The starting design is a nanobody of 117 residues, set against a DUF1818 domain-containing protein from Cyanophyceae. Every structure and binding effect here is computed, and none is measured.

Target sequence: MTHDRAPQSSSSPVAPSRLVKEGEGWRLGWDPAAPVFQGLVGGSDWAFELTAAELADFCRLVQELATTMAEMEGLVMAEEQLTLEAASDRLGLEAEGFAHAYDLTLILHQGRGAEGHWCPGAVAELVRAVQGLQVFC

Starting nanobody: EVQLVESGGGLVQPGGSLRLSCVGSGRILSRSNIGWYRQAPGQEPEFLARITVTGLKVYADSVKGRFTISRDLAKSTVYLQMDYLKPEDTAVYYCNAQKPWSTDQAWGQGTQVTVSS

Computed backbone of the complex, before any changes:
Amino acid sequence: MTHDRAPQSSSSPVAPSRLVKEGEGWRLGWDPAAPVFQGLVGGSDWAFELTAAELADFCRLVQELATTMAEMEGLVMAEEQLTLEAASDRLGLEAEGFAHAYDLTLILHQGRGAEGHWCPGAVAELVRAVQGLQVFC
Amino acid sequence: EVQLVESGGGLVQPGGSLRLSCVGSGRILSRSNIGWYRQAPGQEPEFLARITVTGLKVYADSVKGRFTISRDLAKSTVYLQMDYLKPEDTAVYYCNAQKPWSTDQAWGQGTQVTVSS
Repeated sequence: MTHDRAPQSSSSPVAPSRLVKEGEGWRLGWDPAAPVFQGLVGGSDWAFELTAAELADFCRLVQELATTMAEMEGLVMAEEQLTLEAASDRLGLEAEGFAHAYDLTLILHQGRGAEGHWCPGAVAELVRAVQGLQVFC
Repeated sequence: EVQLVESGGGLVQPGGSLRLSCVGSGRILSRSNIGWYRQAPGQEPEFLARITVTGLKVYADSVKGRFTISRDLAKSTVYLQMDYLKPEDTAVYYCNAQKPWSTDQAWGQGTQVTVSS
């Protein structure tokens, strides 16, 4: 039986205001407390805030895109360069390169006019990070 | 057994356009990823474009911007719009259907495209 409540320091009084995953050349964030822009995507020197709906579209489309590129690896020669287009009402994605190593470009629609780009090394890690964020669903 | 039929090939001058059609029976087009390939004599088949069951489109960079894949499920047809055609586009063009997670593929018979001045 413990006589002392000394470990009161273990109780966090505030839920994290932002959850950010990051690596070389990419960032991916979720902030459920934000009033409008609950999502974040970015690279080394850029970031866009996203609405929850935009982040959901981004995560879904990135996963579909990555699955499709993985399937193409068995269907094309290793040196074949490909372009993949994916879109929703809110945003578009374009991947370009090899099935196993491609860049990714994000274009926000509906008057936002923003465009972001990830190099192939960042894309592989970003895809894994997106897969780990399924808690948004 | 073949369930895909290509059409729309023919002779066209450089700079011209053609639209190829791939008509599928049953639900093959709504349940399969559909691709276009071409093959010139003595060459390996070349991937051109693919539309997935969920509607994502993939292009070989060599034809991106000139070729556009699309699908009309009501007509059970996948199209390949080819613009700004060049003599090096001369080949037999094939459509292909492959169900997700399957190695089984269905091929059409091919349609000849000839680009000549």

Numbering runs sequentially along each chain and follows no antibody scheme. The binder sits across a helix and a strand of the target, using CDR2 and nearby framework. Its K57, Y59 and D61 form backbone hydrogen bonds with the target's E85, T83 and Q81, much as neighbouring strands pair in a sheet.

Beside this pairing, the binder's F47, R50, L56 and V58 cover a largely hydrophobic patch that includes the target's L65, M72, L75, V76, L82, L84 and A86. The binder's framework K64 forms a salt bridge with the target's E94.

## Mutant 1: I28T, L29I, Q105E

The binder's I28 and L29, in CDR1, have no lasting target contact, while Q105 in CDR3 grazes the target's L75. Had the binder carried these three changes, would it hold the target more firmly?

Result: Yes, more firmly, by prediction, and all three are carried forward. None of the new residues makes a steady contact. Elsewhere, the binder's R50 gains a salt bridge to the target's E71, T54 a hydrogen bond to E64, and D61 a contact with L82. The benefit may be indirect, and no single change can be credited.

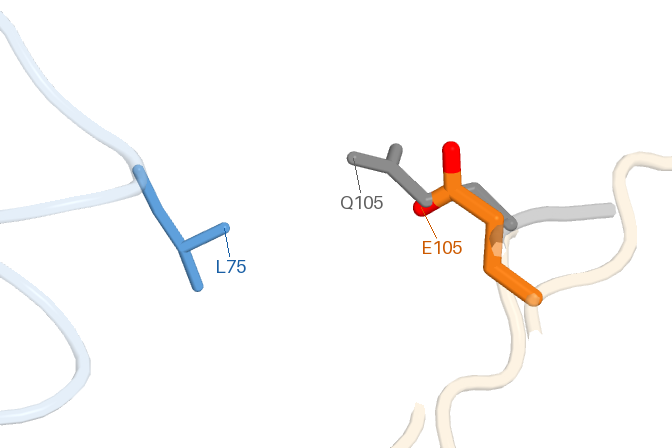
Q105E near the target's L75, with the old side chain gray, the new one orange and target residues blue. Each close-up shows one of several predicted models, with close polar atoms joined by dashes; a bond that most other predictions lack is treated as absent in the text.

## Mutant 2: T54Q, Q98F

The binder's T54, in CDR2, lies against the target's E64 and hydrogen bonds to it. Q98, in CDR3, only brushes the target's L75. Does lengthening the first and making the second aromatic help, hurt or do nothing?

Result: It hurts badly in the prediction, and the binder has no reliable placement. Glutamine may fail to reproduce threonine's short hydrogen bond, or phenylalanine may fit poorly.

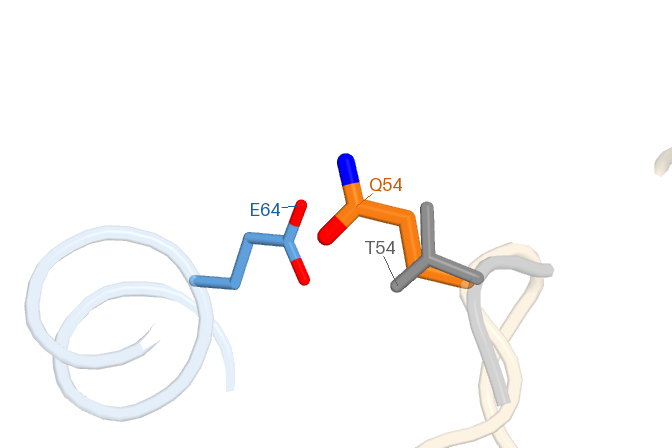
T54Q beside the target's E64, overlaid on the earlier pose.

## Mutant 3: N33Y, R50Y

The binder's N33, in CDR1, skims the target's E71. R50, in CDR2, pairs with that glutamate and rests on L75. True or false: two tyrosines here would cost some binding.

Result: True, predicted binding falls sharply, and the pose becomes uncertain. Tyrosine cannot supply arginine's positive charge, and two neighbouring rings may crowd the target's helix.

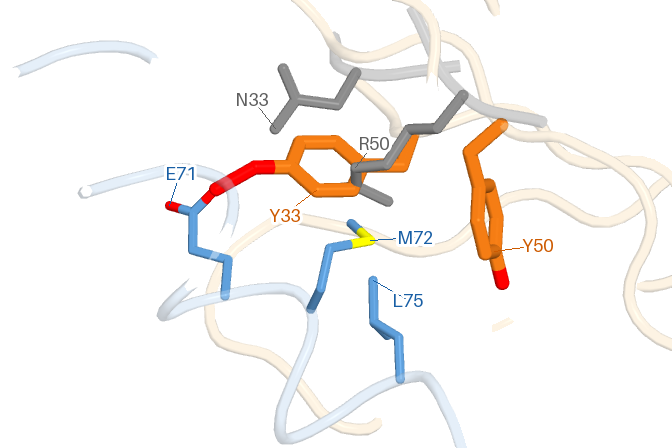
R50Y and N33Y with the target's E71, M72 and L75.

## Mutant 4: R50K, V58I, Y59E

Along with R50, this mutant alters two more CDR2 residues. V58 sits against the target's M72, L82 and L84, while Y59 bonds to the backbone of T83 and leans on E85. Does the binder stick better?

Result: No, modelled binding is much worse, with no dependable pose. Lysine keeps the charge and isoleucine adds just one carbon, but glutamate brings a negative charge near the target's E85. Repulsion is plausible, although any of the three could be responsible.

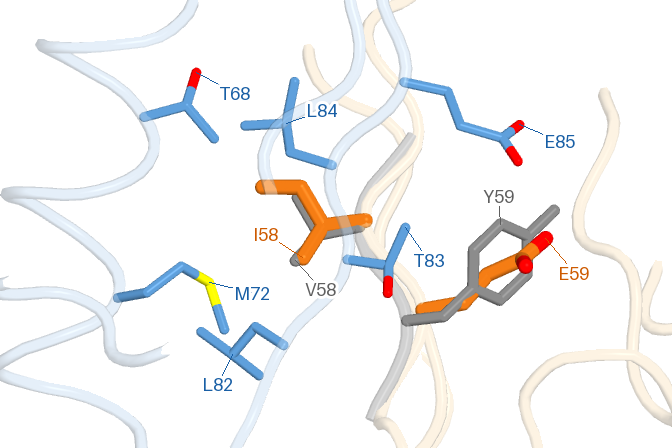
V58I and Y59E on the earlier pose, near the target's M72 and L82 to E85.

## Mutant 5: T54D

This change replaces the binder's threonine, whose hydroxyl bonds to the target's E64, with an acid of similar size. What happens to recognition?

Result: Predicted recognition suffers greatly, and no convincing complex emerges. Aspartate loses the hydrogen bond donor and faces another acid, which this version of the binder apparently cannot accommodate.

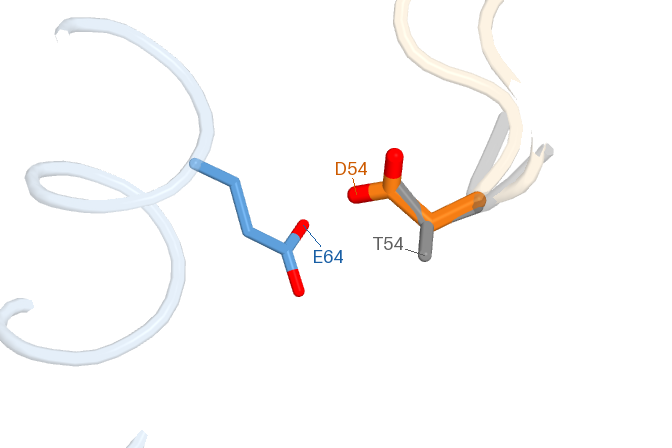
T54D next to the target's E64, overlaid on the earlier pose.

## Mutant 6: T54N, L56I

Here T54, the partner of the target's E64, becomes an amide. The binder's L56, which lies on E64, L65, L84 and A86, becomes its isomer. Would this strengthen the grip?

Result: No, the computed grip weakens. N54 touches E64 without the hydrogen bond, and I56 keeps leucine's partners while adding the target's T68. The binder's R50 loses its salt bridge, and D61 loses both its L82 contact and its bond to the T83 backbone. Small changes in shape may shift the whole binding face.

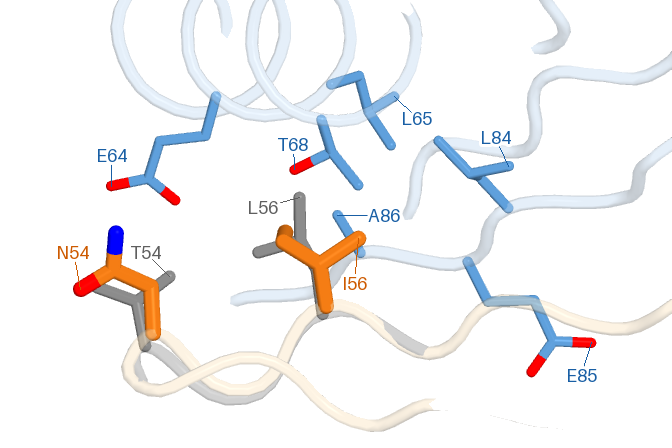
L56I and T54N with the target's E64, L65, T68 and L84 to A86.

## Mutant 7: T54Y, K57T

The binder's T54 bonds to the target's E64 through its side chain, and K57 to E85 through its backbone. With tyrosine and threonine in their places, would the binder hold on more firmly?

Result: No, far less firmly in the model, which cannot place it with confidence. Threonine can still make a backbone bond, so the ring at 54 or the loss of positive charge near an acidic surface may be the problem.

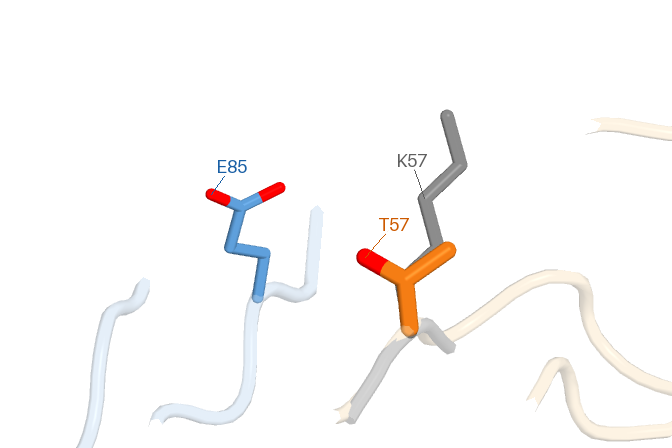
K57T beside the target's E85, overlaid on the earlier pose.

## Mutant 8: R50P, L56N, K57R

All three lie in the binder's CDR2. R50 meets the target's E71 and L75, L56 covers the patch around L65 and L84, and K57 pairs with E85. Helpful, harmful or neutral?

Result: Very harmful, as predicted, leaving no trustworthy pose. Proline removes the salt bridge and may distort the binder's strand, while asparagine puts a polar group on a hydrophobic surface. Either could outweigh the milder K57R.

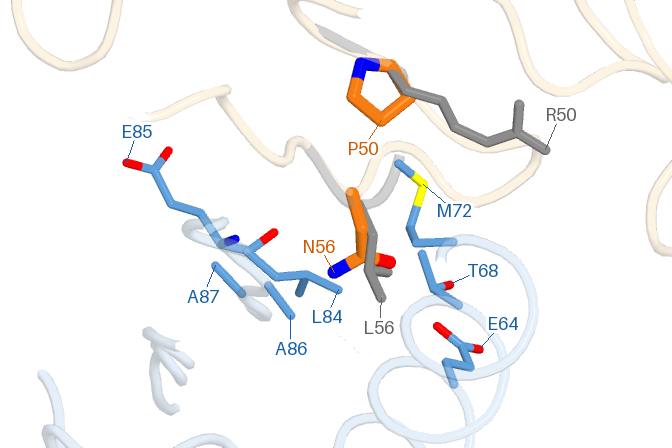
L56N and R50P on the earlier pose, near the target's E64, T68, M72 and L84 to A87.

## Mutant 9: T54H, L56D, V58S

The binder's T54 bonds to the target's E64, while L56 and V58 cover L84 and its hydrophobic neighbours. True or false: these polar replacements would cost binding.

Result: True, much of the expected binding is lost, along with any clear pose. The likely reason is that aspartate and serine are costly to bury against leucine and methionine, though histidine may contribute too.

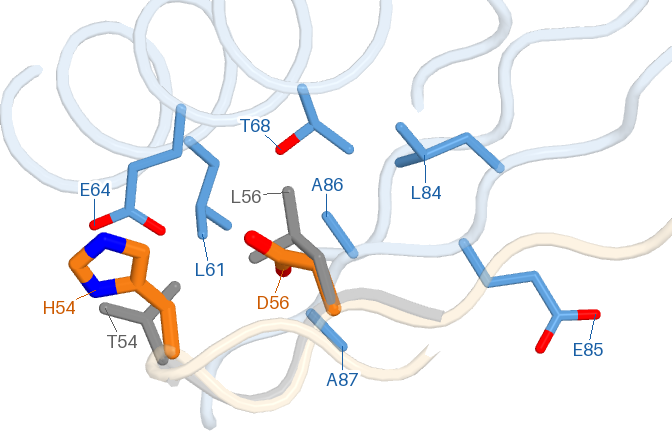
T54H and L56D on the earlier pose, near the target's L61, E64, T68 and L84 to A87.

## Mutant 10: S32N

The binder's S32, in CDR1, has no persistent contact with the target. Does a somewhat larger polar residue make it stick better?

Result: No, predicted binding is far worse, and the placement is unreliable. The contacts do not explain this. Serine may help shape its loop.

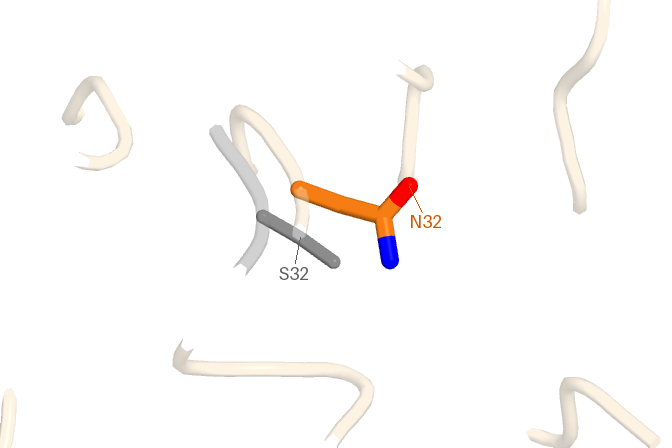
S32N, with no target residue close enough to draw.

## Mutant 11: R31E, T54D

The binder's R31, in CDR1, makes no steady target contact, and T54 still bonds to the target's E64. How does making both acidic affect recognition?

Result: Predicted recognition improves, and both changes are carried forward. E31 makes no lasting contact, and D54 rests against E64 despite their like charges. Since T54D alone fared so poorly, R31E makes the difference, though the contacts do not show how. A change's effect can depend on the rest of the binder.

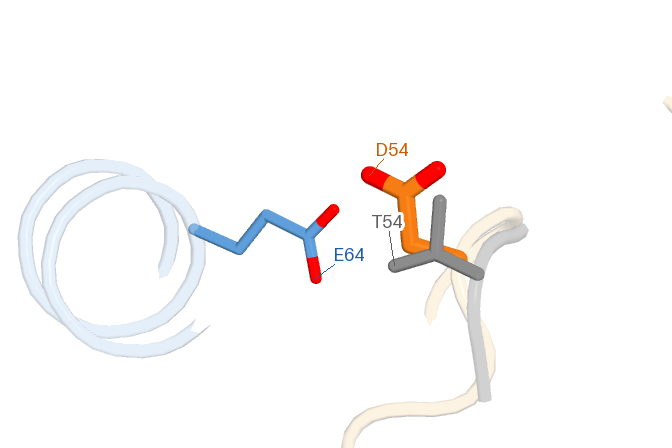
T54D beside the target's E64.

## Mutant 12: D54H, V58L

The binder's D54 now sits acid against acid with the target's E64, and V58 lies on M72, L82 and L84. Would histidine and leucine strengthen the grip?

Result: No, the modelled grip is weaker. H54 touches E64 without the like-charge pairing, and L58 keeps valine's partners, but the binder's R50 loses contact with the target's L75. Extra bulk at either position may nudge the binder out of place.

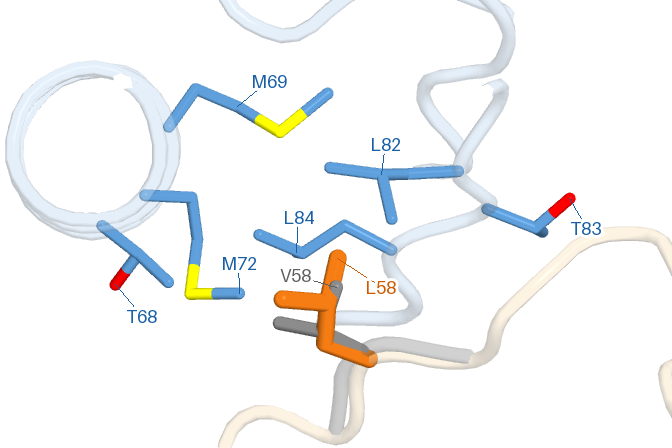
V58L among the target's T68, M69, M72, L82, T83 and L84.

## Mutant 13: W101G

The binder's W101, in CDR3, has no stable contact with the target. With that large side chain removed, would the binder hold on more firmly?

Result: Yes, more firmly, according to the prediction, and W101G joins the best design so far. Glycine makes no steady contact either, so the interface offers no explanation. Perhaps the loop settles more easily without the ring.

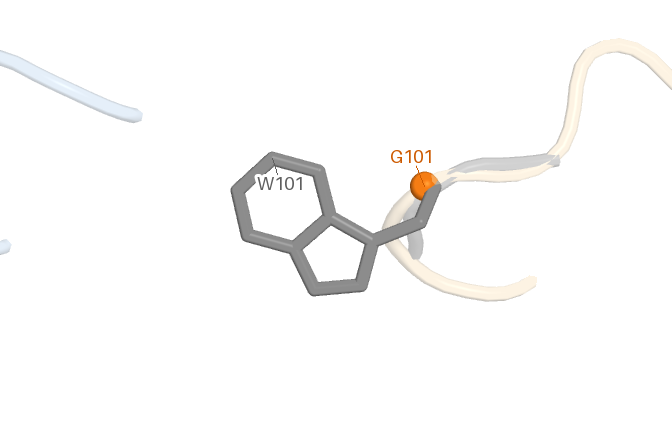
W101G, with no target residue near enough to show.

## Mutant 14: R50W, L56I

In the best design so far, the binder's R50 rests on the target's L75, no longer bridging to E71. L56 still covers E64, L65, L84 and A86. Do these hydrophobic replacements help, hurt or make no difference?

Result: They hurt predicted binding. W50 reaches the target's T68 and M72 as well as L75, and I56 again adds T68, so broader contact need not mean a better fit. Both mutants containing L56I fall behind, which suggests leucine's shape is preferred, though the change is never tested alone.

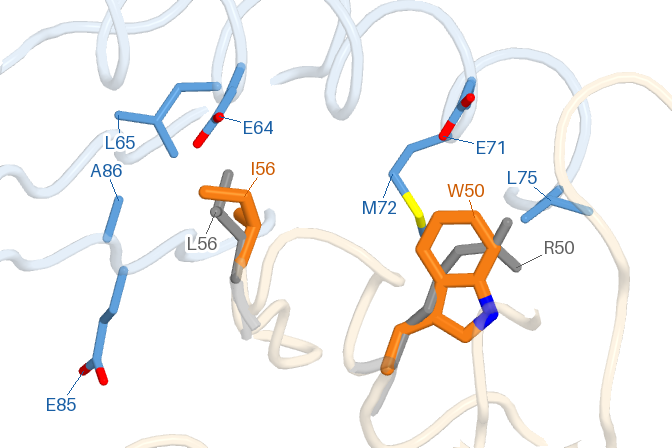
L56I and R50W with the target's E64, L65, E71, M72, L75, E85 and A86.

## Mutant 15: N33Y, K57R, Y59D

The binder's N33 lightly touches the target's E71, while K57 and Y59 pair with the backbone of E85 and T83. True or false: this trio would cost binding.

Result: True, and the predicted loss is large. Both backbone bonds survive, Y33 packs against and hydrogen bonds to E71, and R50 gains contact with the target's M72. However, the binder's D54 and L56 lose their packing on E64 and L65, and its D61 comes close to the target's acidic E96. The new ring may tilt the binder, or the acid at 59 may be repelled.

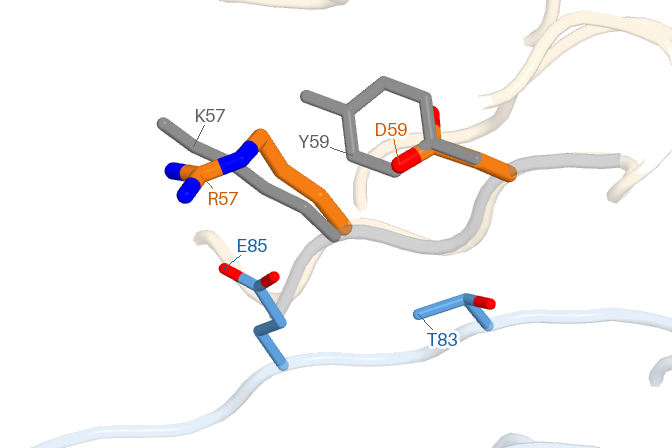
Y59D and K57R beside the target's T83 and E85.

## Mutant 16: D54G, Y59F

The binder's D54 touches the target's E64, and Y59 bonds to the T83 backbone. Does removing the first side chain and the second's hydroxyl make the binder stick better?

Result: No, computed binding stays roughly where it was, and neither change is kept. G54 has no steady contact, while F59 retains the backbone bond and leans on the target's E85. Both removed groups seem dispensable here, unless the effects cancel.

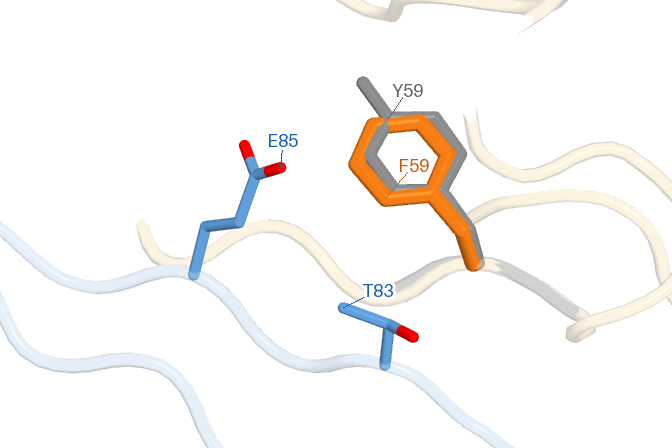
Y59F beside the target's T83 and E85.

## Mutant 17: K57E, V58D, Y59F

The binder's K57 and Y59 pair with the target's strand, and V58, between them, faces M72, L82 and L84. What do two acids and a phenylalanine do to recognition?

Result: Predicted recognition suffers severely, and no credible pose remains. Y59F appeared in the previous mutant without an overall cost, so suspicion falls on the acids. D58 would bury a charge in the hydrophobic patch, and E57 would lie near the target's E85.

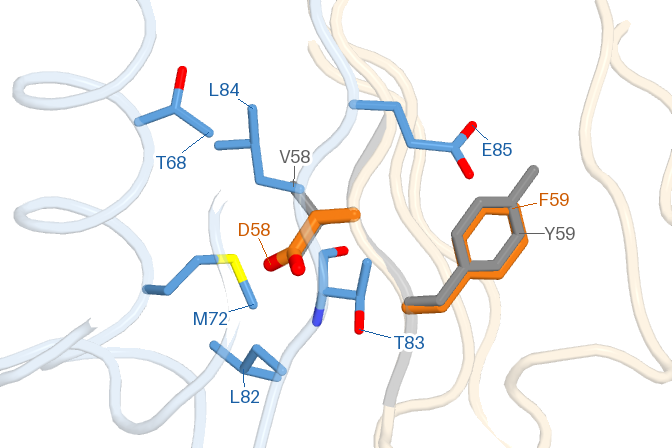
V58D and Y59F on the earlier pose, near the target's M72 and L82 to E85.

## What the target wants

The best design overall is mutant 13, carrying I28T, L29I, R31E, T54D, W101G and Q105E. Its predicted binding is far better than the starting design's, and its interface is modelled with confidence.

Final nanobody: EVQLVESGGGLVQPGGSLRLSCVGSGRTISESNIGWYRQAPGQEPEFLARITVDGLKVYADSVKGRFTISRDLAKSTVYLQMDYLKPEDTAVYYCNAQKPGSTDEAWGQGTQVTVSS

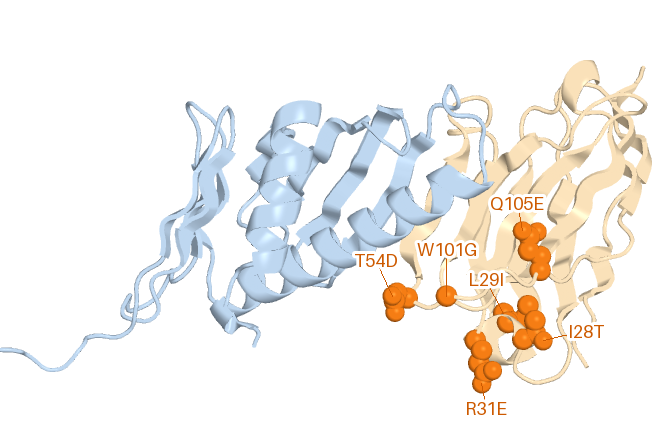
The final complex, with the target pale blue, the binder pale orange and the changed side chains as orange spheres.

The predictions favor a binder that pairs its backbone at 57, 59 and 61 with the target's E85, T83 and Q81, and covers the adjoining patch with hydrophobic F47, L56 and V58. They favor retaining R50 against the target's L75, and an aromatic ring at 59. The binder's T52 touches the target's T68, D61 hydrogen bonds to T83, and K64 bridges to E94, but these, like F47, are never varied.

A small residue seems to suit the binder's position 54, with aspartate favored only alongside R31E. Mutants with polar or acidic residues at 56 or 58, acids at 57 or 59, or tyrosine at 33 all fare much worse, although always with other changes present. Enlarging 58 or replacing S32 also looks unpromising. Every predicted gain involves CDR1 or CDR3 changes with no steady target contact, so the predictions favor preserving the central contacts while adjusting the loops around them.